Engineer: The target is a type II toxin-antitoxin system HigB family toxin from a Parachlamydiaceae bacterium: MRIITKRSITECWNRYPDSKPSLAIWEERMYMADCRNHEELKKIFSTADYIPNPYFKHLTLFNIKGNDYRLGVDIFFNTGHIFLKWFGKHSEYDNINFTKLSNEGFRLC

The starting antibody Fv, with heavy (HC) and light (LC) chains each numbered sequentially, is: VH: EVQLVESGGGLVQPGGSLRLSCAASGFTISYEEMSWVRQAPGKGLEWVASIYPYDGSTDYADSVKGRFTISADTSKNTAYLQMNSLRAEDTAVYYCARLSIFSDALDLWGQGTLVTVSS VL: DIQMTQSPSSLSASVGDRVTITCRASQDINDVLAWYQQKPGKAPKLLIYSADRLQSGVPSRFSGSGSGTDFTLTISSLQPEDFATYYCQQSFSDVYTFGQGTKVEIK

Predicted complex (target, then binder):
Amino acid sequence: MRIITKRSITECWNRYPDSKPSLAIWEERMYMADCRNHEELKKIFSTADYIPNPYFKHLTLFNIKGNDYRLGVDIFFNTGHIFLKWFGKHSEYDNINFTKLSNEGFRLC
Amino acid sequence: EVQLVESGGGLVQPGGSLRLSCAASGFTISYEEMSWVRQAPGKGLEWVASIYPYDGSTDYADSVKGRFTISADTSKNTAYLQMNSLRAEDTAVYYCARLSIFSDALDLWGQGTLVTVSS
Amino acid sequence: DIQMTQSPSSLSASVGDRVTITCRASQDINDVLAWYQQKPGKAPKLLIYSADRLQSGVPSRFSGSGSGTDFTLTISSLQPEDFATYYCQQSFSDVYTFGQGTKVEIK
Repeated sequence: MRIITKRSITECWNRYPDSKPSLAIWEERMYMADCRNHEELKKIFSTADYIPNPYFKHLTLFNIKGNDYRLGVDIFFNTGHIFLKWFGKHSEYDNINFTKLSNEGFRLC
Repeated sequence: EVQLVESGGGLVQPGGSLRLSCAASGFTISYEEMSWVRQAPGKGLEWVASIYPYDGSTDYADSVKGRFTISADTSKNTAYLQMNSLRAEDTAVYYCARLSIFSDALDLWGQGTLVTVSS
Repeated sequence: DIQMTQSPSSLSASVGDRVTITCRASQDINDVLAWYQQKPGKAPKLLIYSADRLQSGVPSRFSGSGSGTDFTLTISSLQPEDFATYYCQQSFSDVYTFGQGTKVEIK
């Protein structure tokens, strides 16, 4: 799959330096992946979760560095594109209210 | 309240230069993709340039590549558009706008500043 | 670059009419498409994002649909304040592009 991002994954590990080895592995594996749907994606990333919500129509979450971090991306399987949407600690993800997100209280990393 | 305020427009001769400013308030531009969009009199919207201030990455419309430079000063919370080698077809209202990561759309716009390029 | 073509360029309609504007992309943009409203002398205002999501504060008579290359904006019951020019815009690529606009006039 082609990882096309409007933001750099480097921004995410600059904020959380201990996530860098795991994010780099994730990026390489996603680049090499050839997935047509979420079922094929889960064969490569068994913990990948599609998350229906009112803001991100294509949101998929990944665990990074075990359960320490969550990475949220929009996946467009039809064109093989991935947009970075969110990265943070698992506890920060647990506090997200998907019914009340706004740009002013949200940042990628 | 969040807002964007453009300044620096005016009358300039062909071949001249002008620098536009976009001052942000109510949010920090460091992690926001900022864009310039222009509109010639009686015409439609044309995207001009974008910057992501965190890493300084930029994109330009072909019509302005090599003549315009978008930049940001995060310490002043301000984006800039340096316009060089101006032509009559650059006459427009110039808006700055913010791209929302939620929507991938321009959710916040300034009021615009007029640039007139005329002999 | 991805070209965005709107149709029609202009239309006239009566208050209460259902109005439909179309936008066509030169290549697949999935659903990364926005609709804007612009009134004379004002900055554009975001109406619809991700093809079919209503921006906060926008009246529910506005709706969007489409995916891939073909998209529509619908005003279910045109109001006098809806006199404006409407633009579609893609942000799927790094080079954003707008449609040429559709001017909606009230009869």

Analyst: All structures and outcomes here are computed predictions, and none has been tested experimentally.

Engineer: What does LC aspartate 31 to glutamate do?

Analyst: It is predicted to be harmless but no help, so the starting design remains the template. In CDR-L1, LC Asp31 forms a salt bridge with target Lys57 and a hydrogen bond to target His58. The longer glutamate keeps that hydrogen bond and still rests against the lysine, but loses the bridge. New contacts elsewhere, including HC Tyr52 against target Lys6, may compensate.

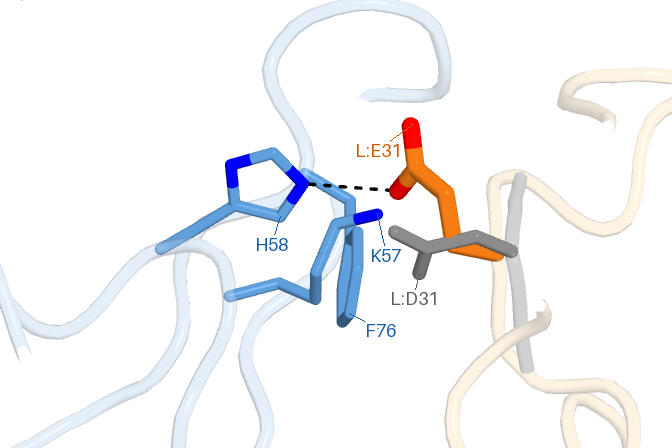
LC aspartate 31 to glutamate, with the old side chain gray, the new one orange, and target Lys57, His58 and Phe76 blue. Here and below, any dashes link polar atoms that lie close in one sampled model; a bond that most other predictions lack is treated as absent in the text.

Engineer: What about HC tyrosine 52 to aspartate with LC tyrosine 49 to valine?

Analyst: This mutant underperforms in silico. HC Tyr52, in CDR-H2, lies against target Arg7 and Glu11 and hydrogen bonds to the latter. Aspartate gives up those contacts and puts a negative charge near that glutamate, which probably repels it. The framework edit at LC 49 also removes light contact with target Pro54 and Tyr55, and may share the blame.

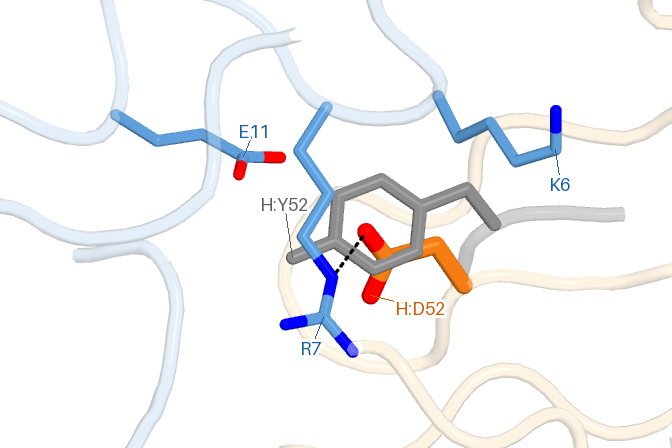
HC tyrosine 52 to aspartate, beside target Lys6, Arg7 and Glu11.

Engineer: And HC proline 53 to threonine with LC aspartate 31 to glutamate?

Analyst: The pair outperforms the template in silico and takes its place. LC Glu31 behaves as before, and HC Tyr52 again gains contact with target Lys6. Since the LC edit alone was neutral, the threonine seems to matter, alone or in combination. Neither residue at HC 53 steadily touches the target, so the contacts don't explain the gain.

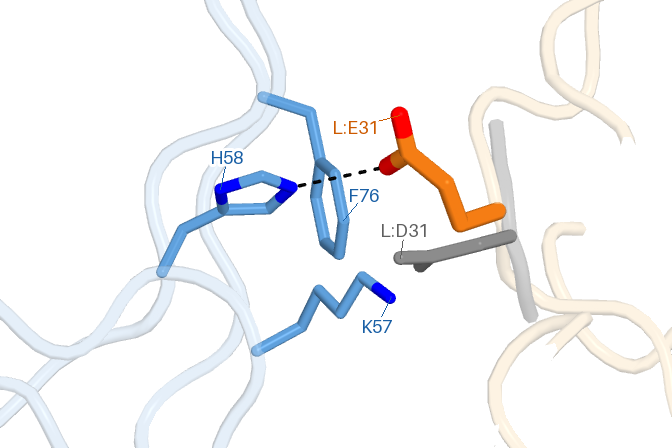
LC aspartate 31 to glutamate, near target Lys57, His58 and Phe76.

Engineer: How about HC serine 100 to alanine with LC aspartate 28 to glutamate?

Analyst: Together they are predicted to be harmful. In CDR-H3, alanine still touches target Asn103 but lacks the hydroxyl for serine's hydrogen bond. In CDR-L1, glutamate stays against target Thr79 but loses aspartate's hydrogen bond to target Asn78, although LC Asn30 picks one up. Either loss could be responsible.

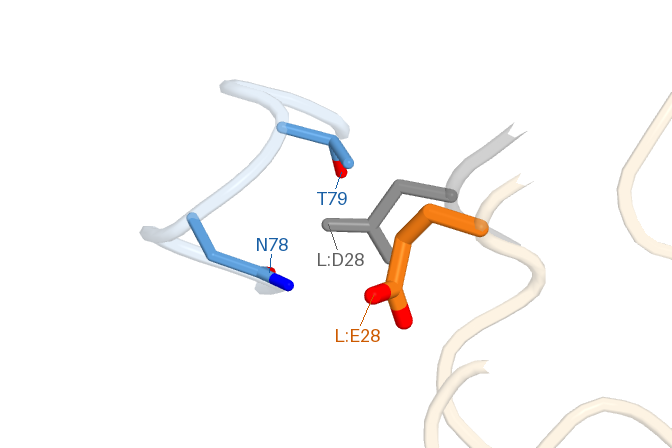
LC aspartate 28 to glutamate, beside target Asn78 and Thr79.

Engineer: What happens with HC phenylalanine 102 to leucine?

Analyst: This is expected to be a stronger binder, and it becomes the template. Both side chains reach from CDR-H3 into a pocket formed by target Tyr55, Phe56, Leu101, Ser102, Asn103 and Phe106. With the same neighbors, the reason is uncertain, but the smaller, more flexible leucine may fit more comfortably while staying hydrophobic.

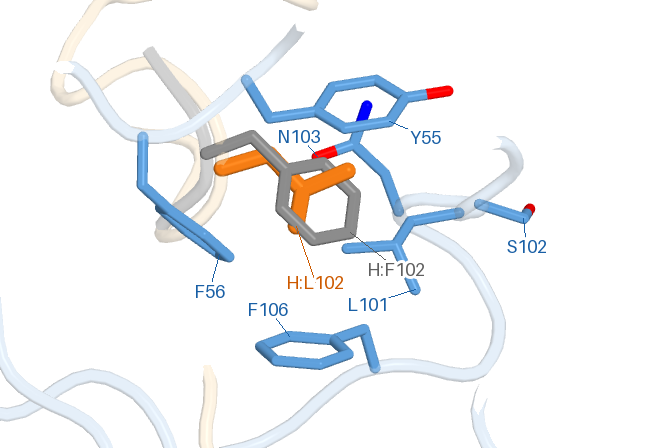
HC phenylalanine 102 to leucine, among target Tyr55, Phe56, Leu101 and Phe106.

Engineer: What about HC isoleucine 101 to valine with HC aspartate 104 to tryptophan?

Analyst: That mutant underperforms by a wide margin in silico. HC Ile101 touches target Arg7, Lys85, Phe106 and Leu108, with a backbone hydrogen bond to the lysine; the shorter valine retains only the arginine contact. Tryptophan replaces HC Asp104's salt bridge to target Lys85 and contact with target Phe83 with packing against target Thr5. Both edits plausibly loosen CDR-H3.

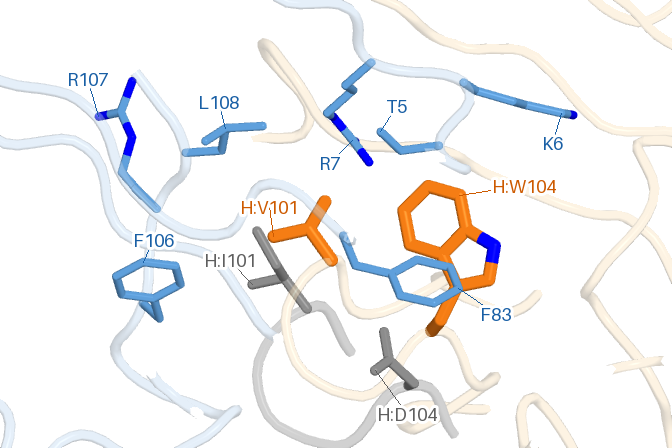
HC isoleucine 101 to valine and aspartate 104 to tryptophan, with target Thr5, Arg7, Phe83, Phe106 and Leu108.

Engineer: And HC tyrosine 52 to histidine with LC asparagine 30 to aspartate?

Analyst: A much weaker binder is expected. In the template, HC Tyr52 lies along target Lys6, Arg7 and Glu11, while LC Asn30 touches target Phe76 and hydrogen bonds to target Thr79. The mutant cannot be placed reliably, so its contacts are unknown. Histidine's shorter reach or a new charge beside an aromatic ring might be the trouble.

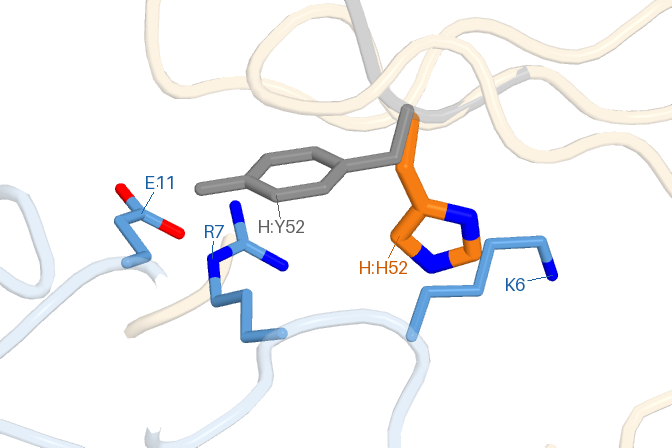
HC tyrosine 52 to histidine, overlaid on the template's pose beside target Lys6, Arg7 and Glu11.

Engineer: How does HC isoleucine 101 to threonine fare with LC glutamate 31 to aspartate?

Analyst: The combination is predicted to be very harmful. No dependable arrangement emerges to compare with the old contacts. The LC edit, beside target Lys57 and His58, reverses a swap that was neutral in the starting design. Suspicion therefore leans toward the polar threonine, where isoleucine met hydrophobic target Phe106 and Leu108, though neither edit is isolated.

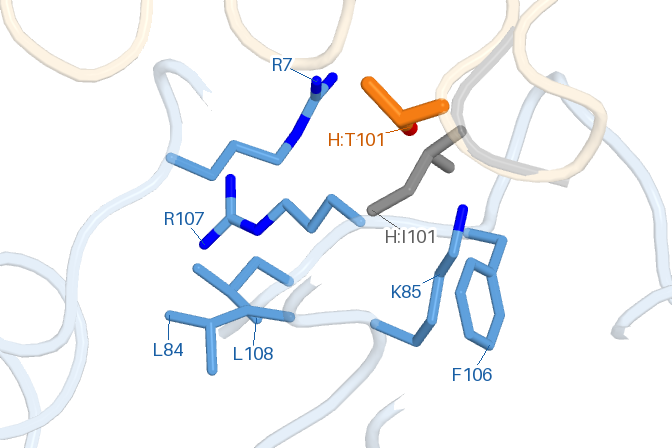
HC isoleucine 101 to threonine, overlaid on the template's pose near target Arg7, Lys85, Phe106 and Leu108.

Engineer: What does LC asparagine 30 to lysine do?

Analyst: It underperforms severely in silico. Asparagine fits against target Phe76 while hydrogen bonding to target Thr79, and a long, positive side chain may be unable to do the same. That remains a guess, because the mutant's position on the target is uncertain.

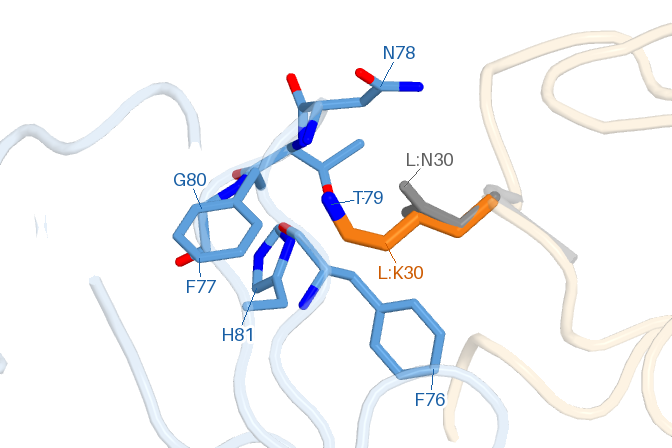
LC asparagine 30 to lysine, overlaid on the template's pose near target Phe76, Asn78, Thr79 and His81.

Engineer: What about HC tyrosine 54 to lysine with LC serine 93 to isoleucine?

Analyst: The pair is predicted to be helpful, and both edits enter the template. In CDR-H2, lysine loses tyrosine's hydrogen bond to target Asn14 but stays against target Glu11, where its positive charge may be welcome even without a salt bridge. In CDR-L3, serine had no steady contact, whereas isoleucine brushes target Ile4. Either edit could supply the gain.

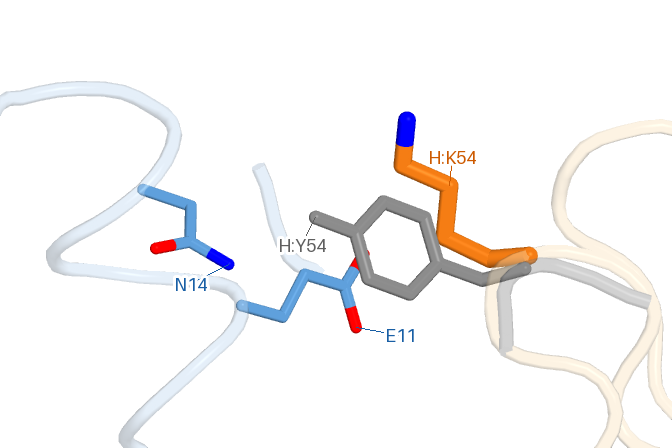
HC tyrosine 54 to lysine, beside target Glu11 and Asn14.

Engineer: And HC leucine 102 to serine with LC phenylalanine 92 to tyrosine?

Analyst: This mutant is expected to be a far weaker binder. Serine keeps contact with target Tyr55 and Phe56 but loses target Leu101, Ser102, Asn103 and Phe106. In CDR-L3, tyrosine preserves phenylalanine's packing and adds hydrogen bonds to target Thr79 and His81. The underfilled pocket around HC 102 looks the likelier cause.

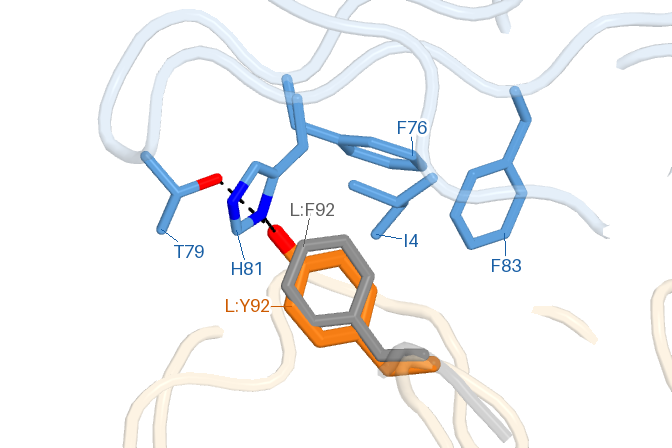
LC phenylalanine 92 to tyrosine, among target Ile4, Phe76, Thr79, His81 and Phe83.

Engineer: What happens with HC isoleucine 101 to serine?

Analyst: It underperforms the template in silico. The backbone hydrogen bond to target Lys85 survives, but packing against target Arg7, Lys85 and Phe106 disappears. Salt bridges from HC Glu33 to target Arg7 and from HC Arg98 to target Glu104 go too. Isoleucine's nonpolar bulk appears to matter, which also fits the valine and threonine mutants.

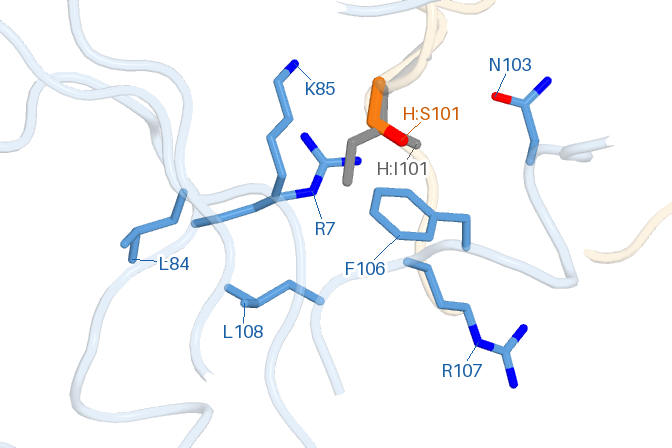
HC isoleucine 101 to serine, near target Arg7, Lys85 and Phe106.

Engineer: How about LC phenylalanine 92 to tyrosine alone?

Analyst: It is predicted to be harmless, with no real gain, so the template keeps phenylalanine. Either ring sits against target Ile4, Phe76, His81 and Phe83. The hydroxyl's hydrogen bonds to target Thr79 and His81 may only repay the cost of leaving water. This points to HC Ser102 as the problem in the earlier pair.

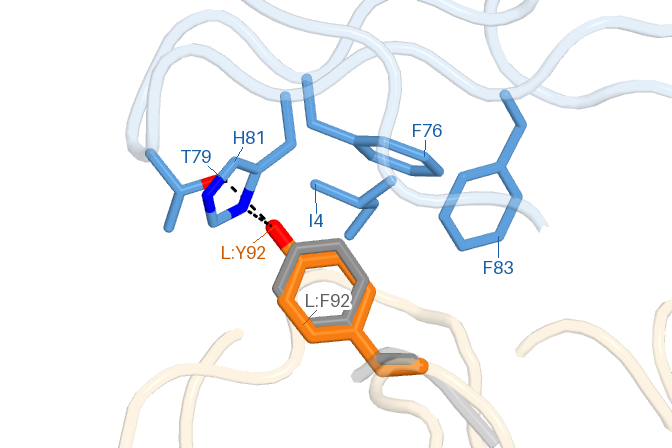
LC phenylalanine 92 to tyrosine, with target Ile4, Phe76, Thr79, His81 and Phe83 around it.

Engineer: What does HC glutamate 33 to glutamine do?

Analyst: A weaker binder is expected. HC Glu33, in CDR-H1, forms salt bridges with target Lys6 and Arg7. Glutamine is similar in size but neutral, and only grazes them, which suggests that the charge holds this contact together.

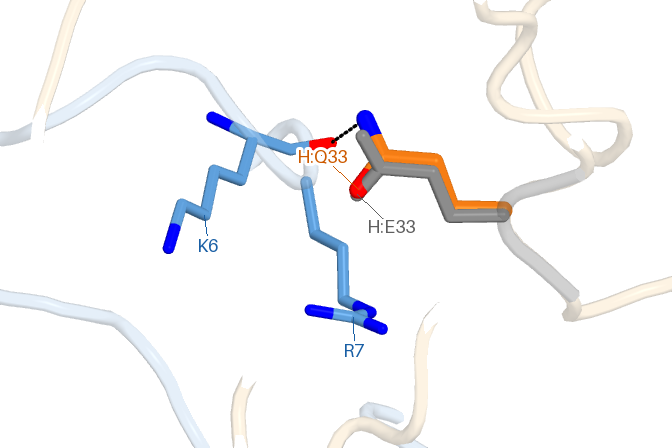
HC glutamate 33 to glutamine, beside target Lys6 and Arg7.

Engineer: And LC aspartate 52 to glutamate?

Analyst: That edit is predicted to be very harmful. Both acids form a salt bridge from CDR-L2 to target Lys57, so the contacts don't explain the drop. Preserving charge evidently does not make an edit safe.

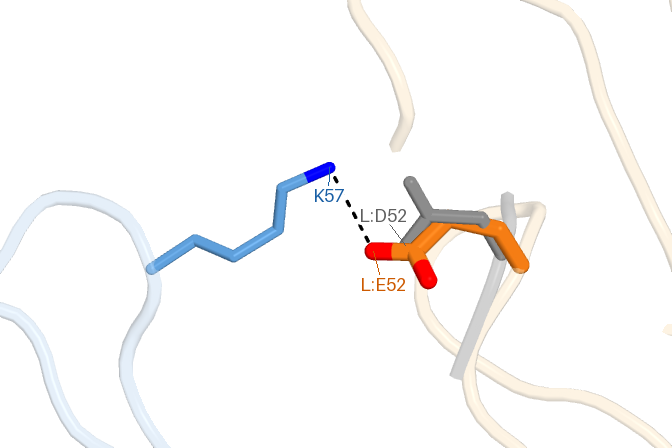
LC aspartate 52 to glutamate, beside target Lys57.

Engineer: What about HC glycine 26 to leucine with HC arginine 98 to leucine?

Analyst: In silico, this mutant greatly underperforms. HC Arg98, at the base of CDR-H3, forms a salt bridge with target Glu104, which HC Gly26 in CDR-H1 lightly touches. Neither leucine makes steady contact, and HC Val2 loses that glutamate too. The missing charge pair is a plausible cause, though replacing glycine could also strain its loop.

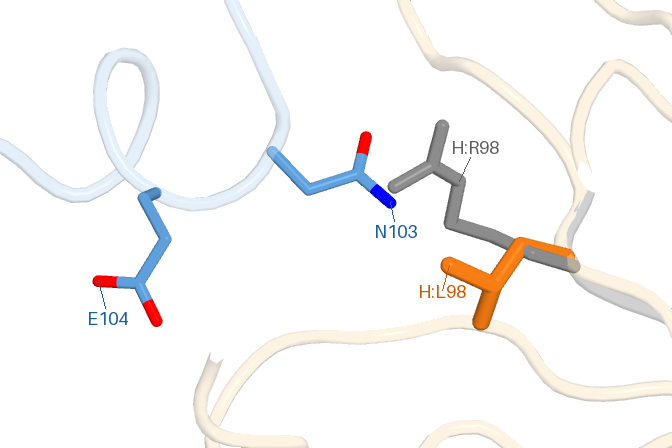
HC arginine 98 to leucine, near target Asn103 and Glu104.

Engineer: How does HC tyrosine 52 to tryptophan fare with HC aspartate 59 to tyrosine?

Analyst: It is expected to be a much weaker binder. Tryptophan keeps only target Arg7, losing tyrosine's contact with target Lys6 and hydrogen bond to target Glu11. Also in CDR-H2, HC Tyr59 makes no steady contact where aspartate had a salt bridge to target Lys6, and HC Glu33 loses its bridge to that lysine. Added aromatic bulk seems a poor substitute for these polar pairings.

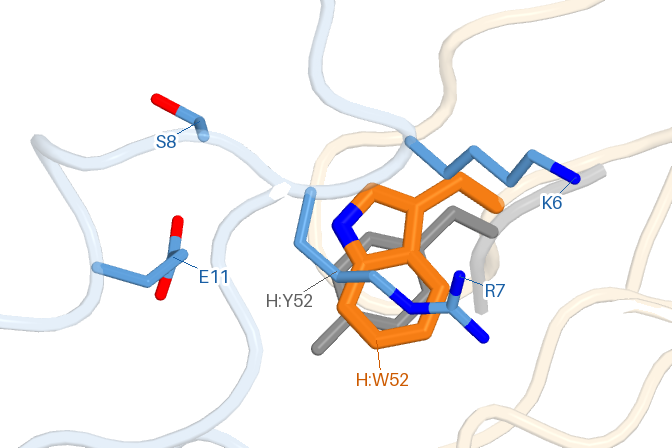
HC tyrosine 52 to tryptophan, beside target Lys6, Arg7, Ser8 and Glu11.

Engineer: And HC leucine 102 to proline with LC glutamate 31 to aspartate?

Analyst: The pair is predicted to be harmful. Proline retains target Phe56, Leu101 and Phe106 but loses target Tyr55, Ser102 and Asn103. LC Asp31 regains its salt bridge to target Lys57, while elsewhere hydrogen bonds to target Asn103 appear and bonds to target Arg7 are lost. Proline may fill the pocket less well or reshape CDR-H3, but its effect is not isolated.

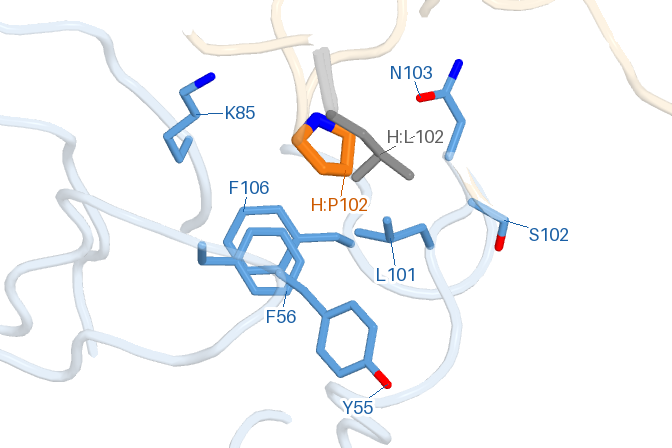
HC leucine 102 to proline, among target Tyr55, Phe56, Leu101, Asn103 and Phe106.

Engineer: Which design is best overall?

Analyst: It is the template carrying HC proline 53 to threonine, tyrosine 54 to lysine and phenylalanine 102 to leucine, plus LC aspartate 31 to glutamate and serine 93 to isoleucine. It far outperforms the starting design in silico, and its interface is predicted with confidence.

Its sequence is: VH: EVQLVESGGGLVQPGGSLRLSCAASGFTISYEEMSWVRQAPGKGLEWVASIYTKDGSTDYADSVKGRFTISADTSKNTAYLQMNSLRAEDTAVYYCARLSILSDALDLWGQGTLVTVSS VL: DIQMTQSPSSLSASVGDRVTITCRASQDINEVLAWYQQKPGKAPKLLIYSADRLQSGVPSRFSGSGSGTDFTLTISSLQPEDFATYYCQQSFIDVYTFGQGTKVEIK

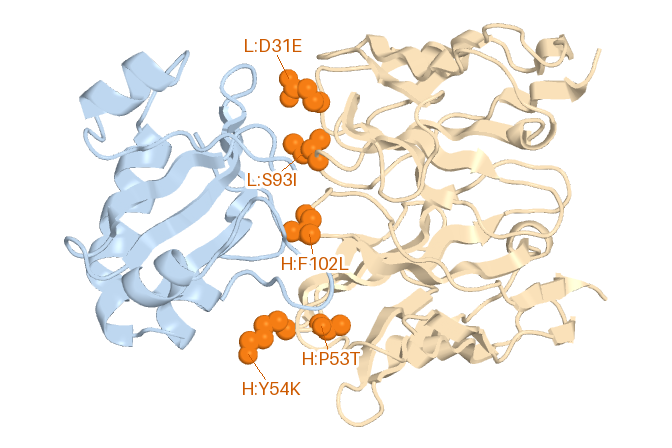
The whole final complex, with the target pale blue, the binder pale orange and side chains that differ from the start as orange spheres.

Engineer: What does this target want from a binder?

Analyst: The predictions favor well-fitted hydrophobic side chains in CDR-H3: isoleucine at HC 101 against target Lys85 and Phe106, and leucine at HC 102 in the pocket lined by target Tyr55, Phe56 and Leu101. At LC 92, phenylalanine or tyrosine serves against target Phe76 and Phe83.

Around these, they favor complementary charges, most directly HC Glu33 facing target Lys6 and Arg7. Paired edits also suggest keeping HC Asp59 for target Lys6, HC Arg98 for target Glu104 and HC Asp104 for target Lys85. At LC 52, aspartate is the preferred partner for target Lys57. The favored hydrogen bonds run from HC Tyr52 to target Glu11, HC Ser100 to target Asn103 and LC Asn30 to target Thr79. HC Thr53, HC Lys54 and LC Ile93 are worth retaining, though each was tried only in a pair.

The predictions argue against smaller or polar residues at HC 101 and 102, neutralizing those charged anchors, replacing HC Tyr52, lysine at LC 30 and glutamate at LC 52. An added hydrogen bond or a conserved charge does not by itself promise a better design.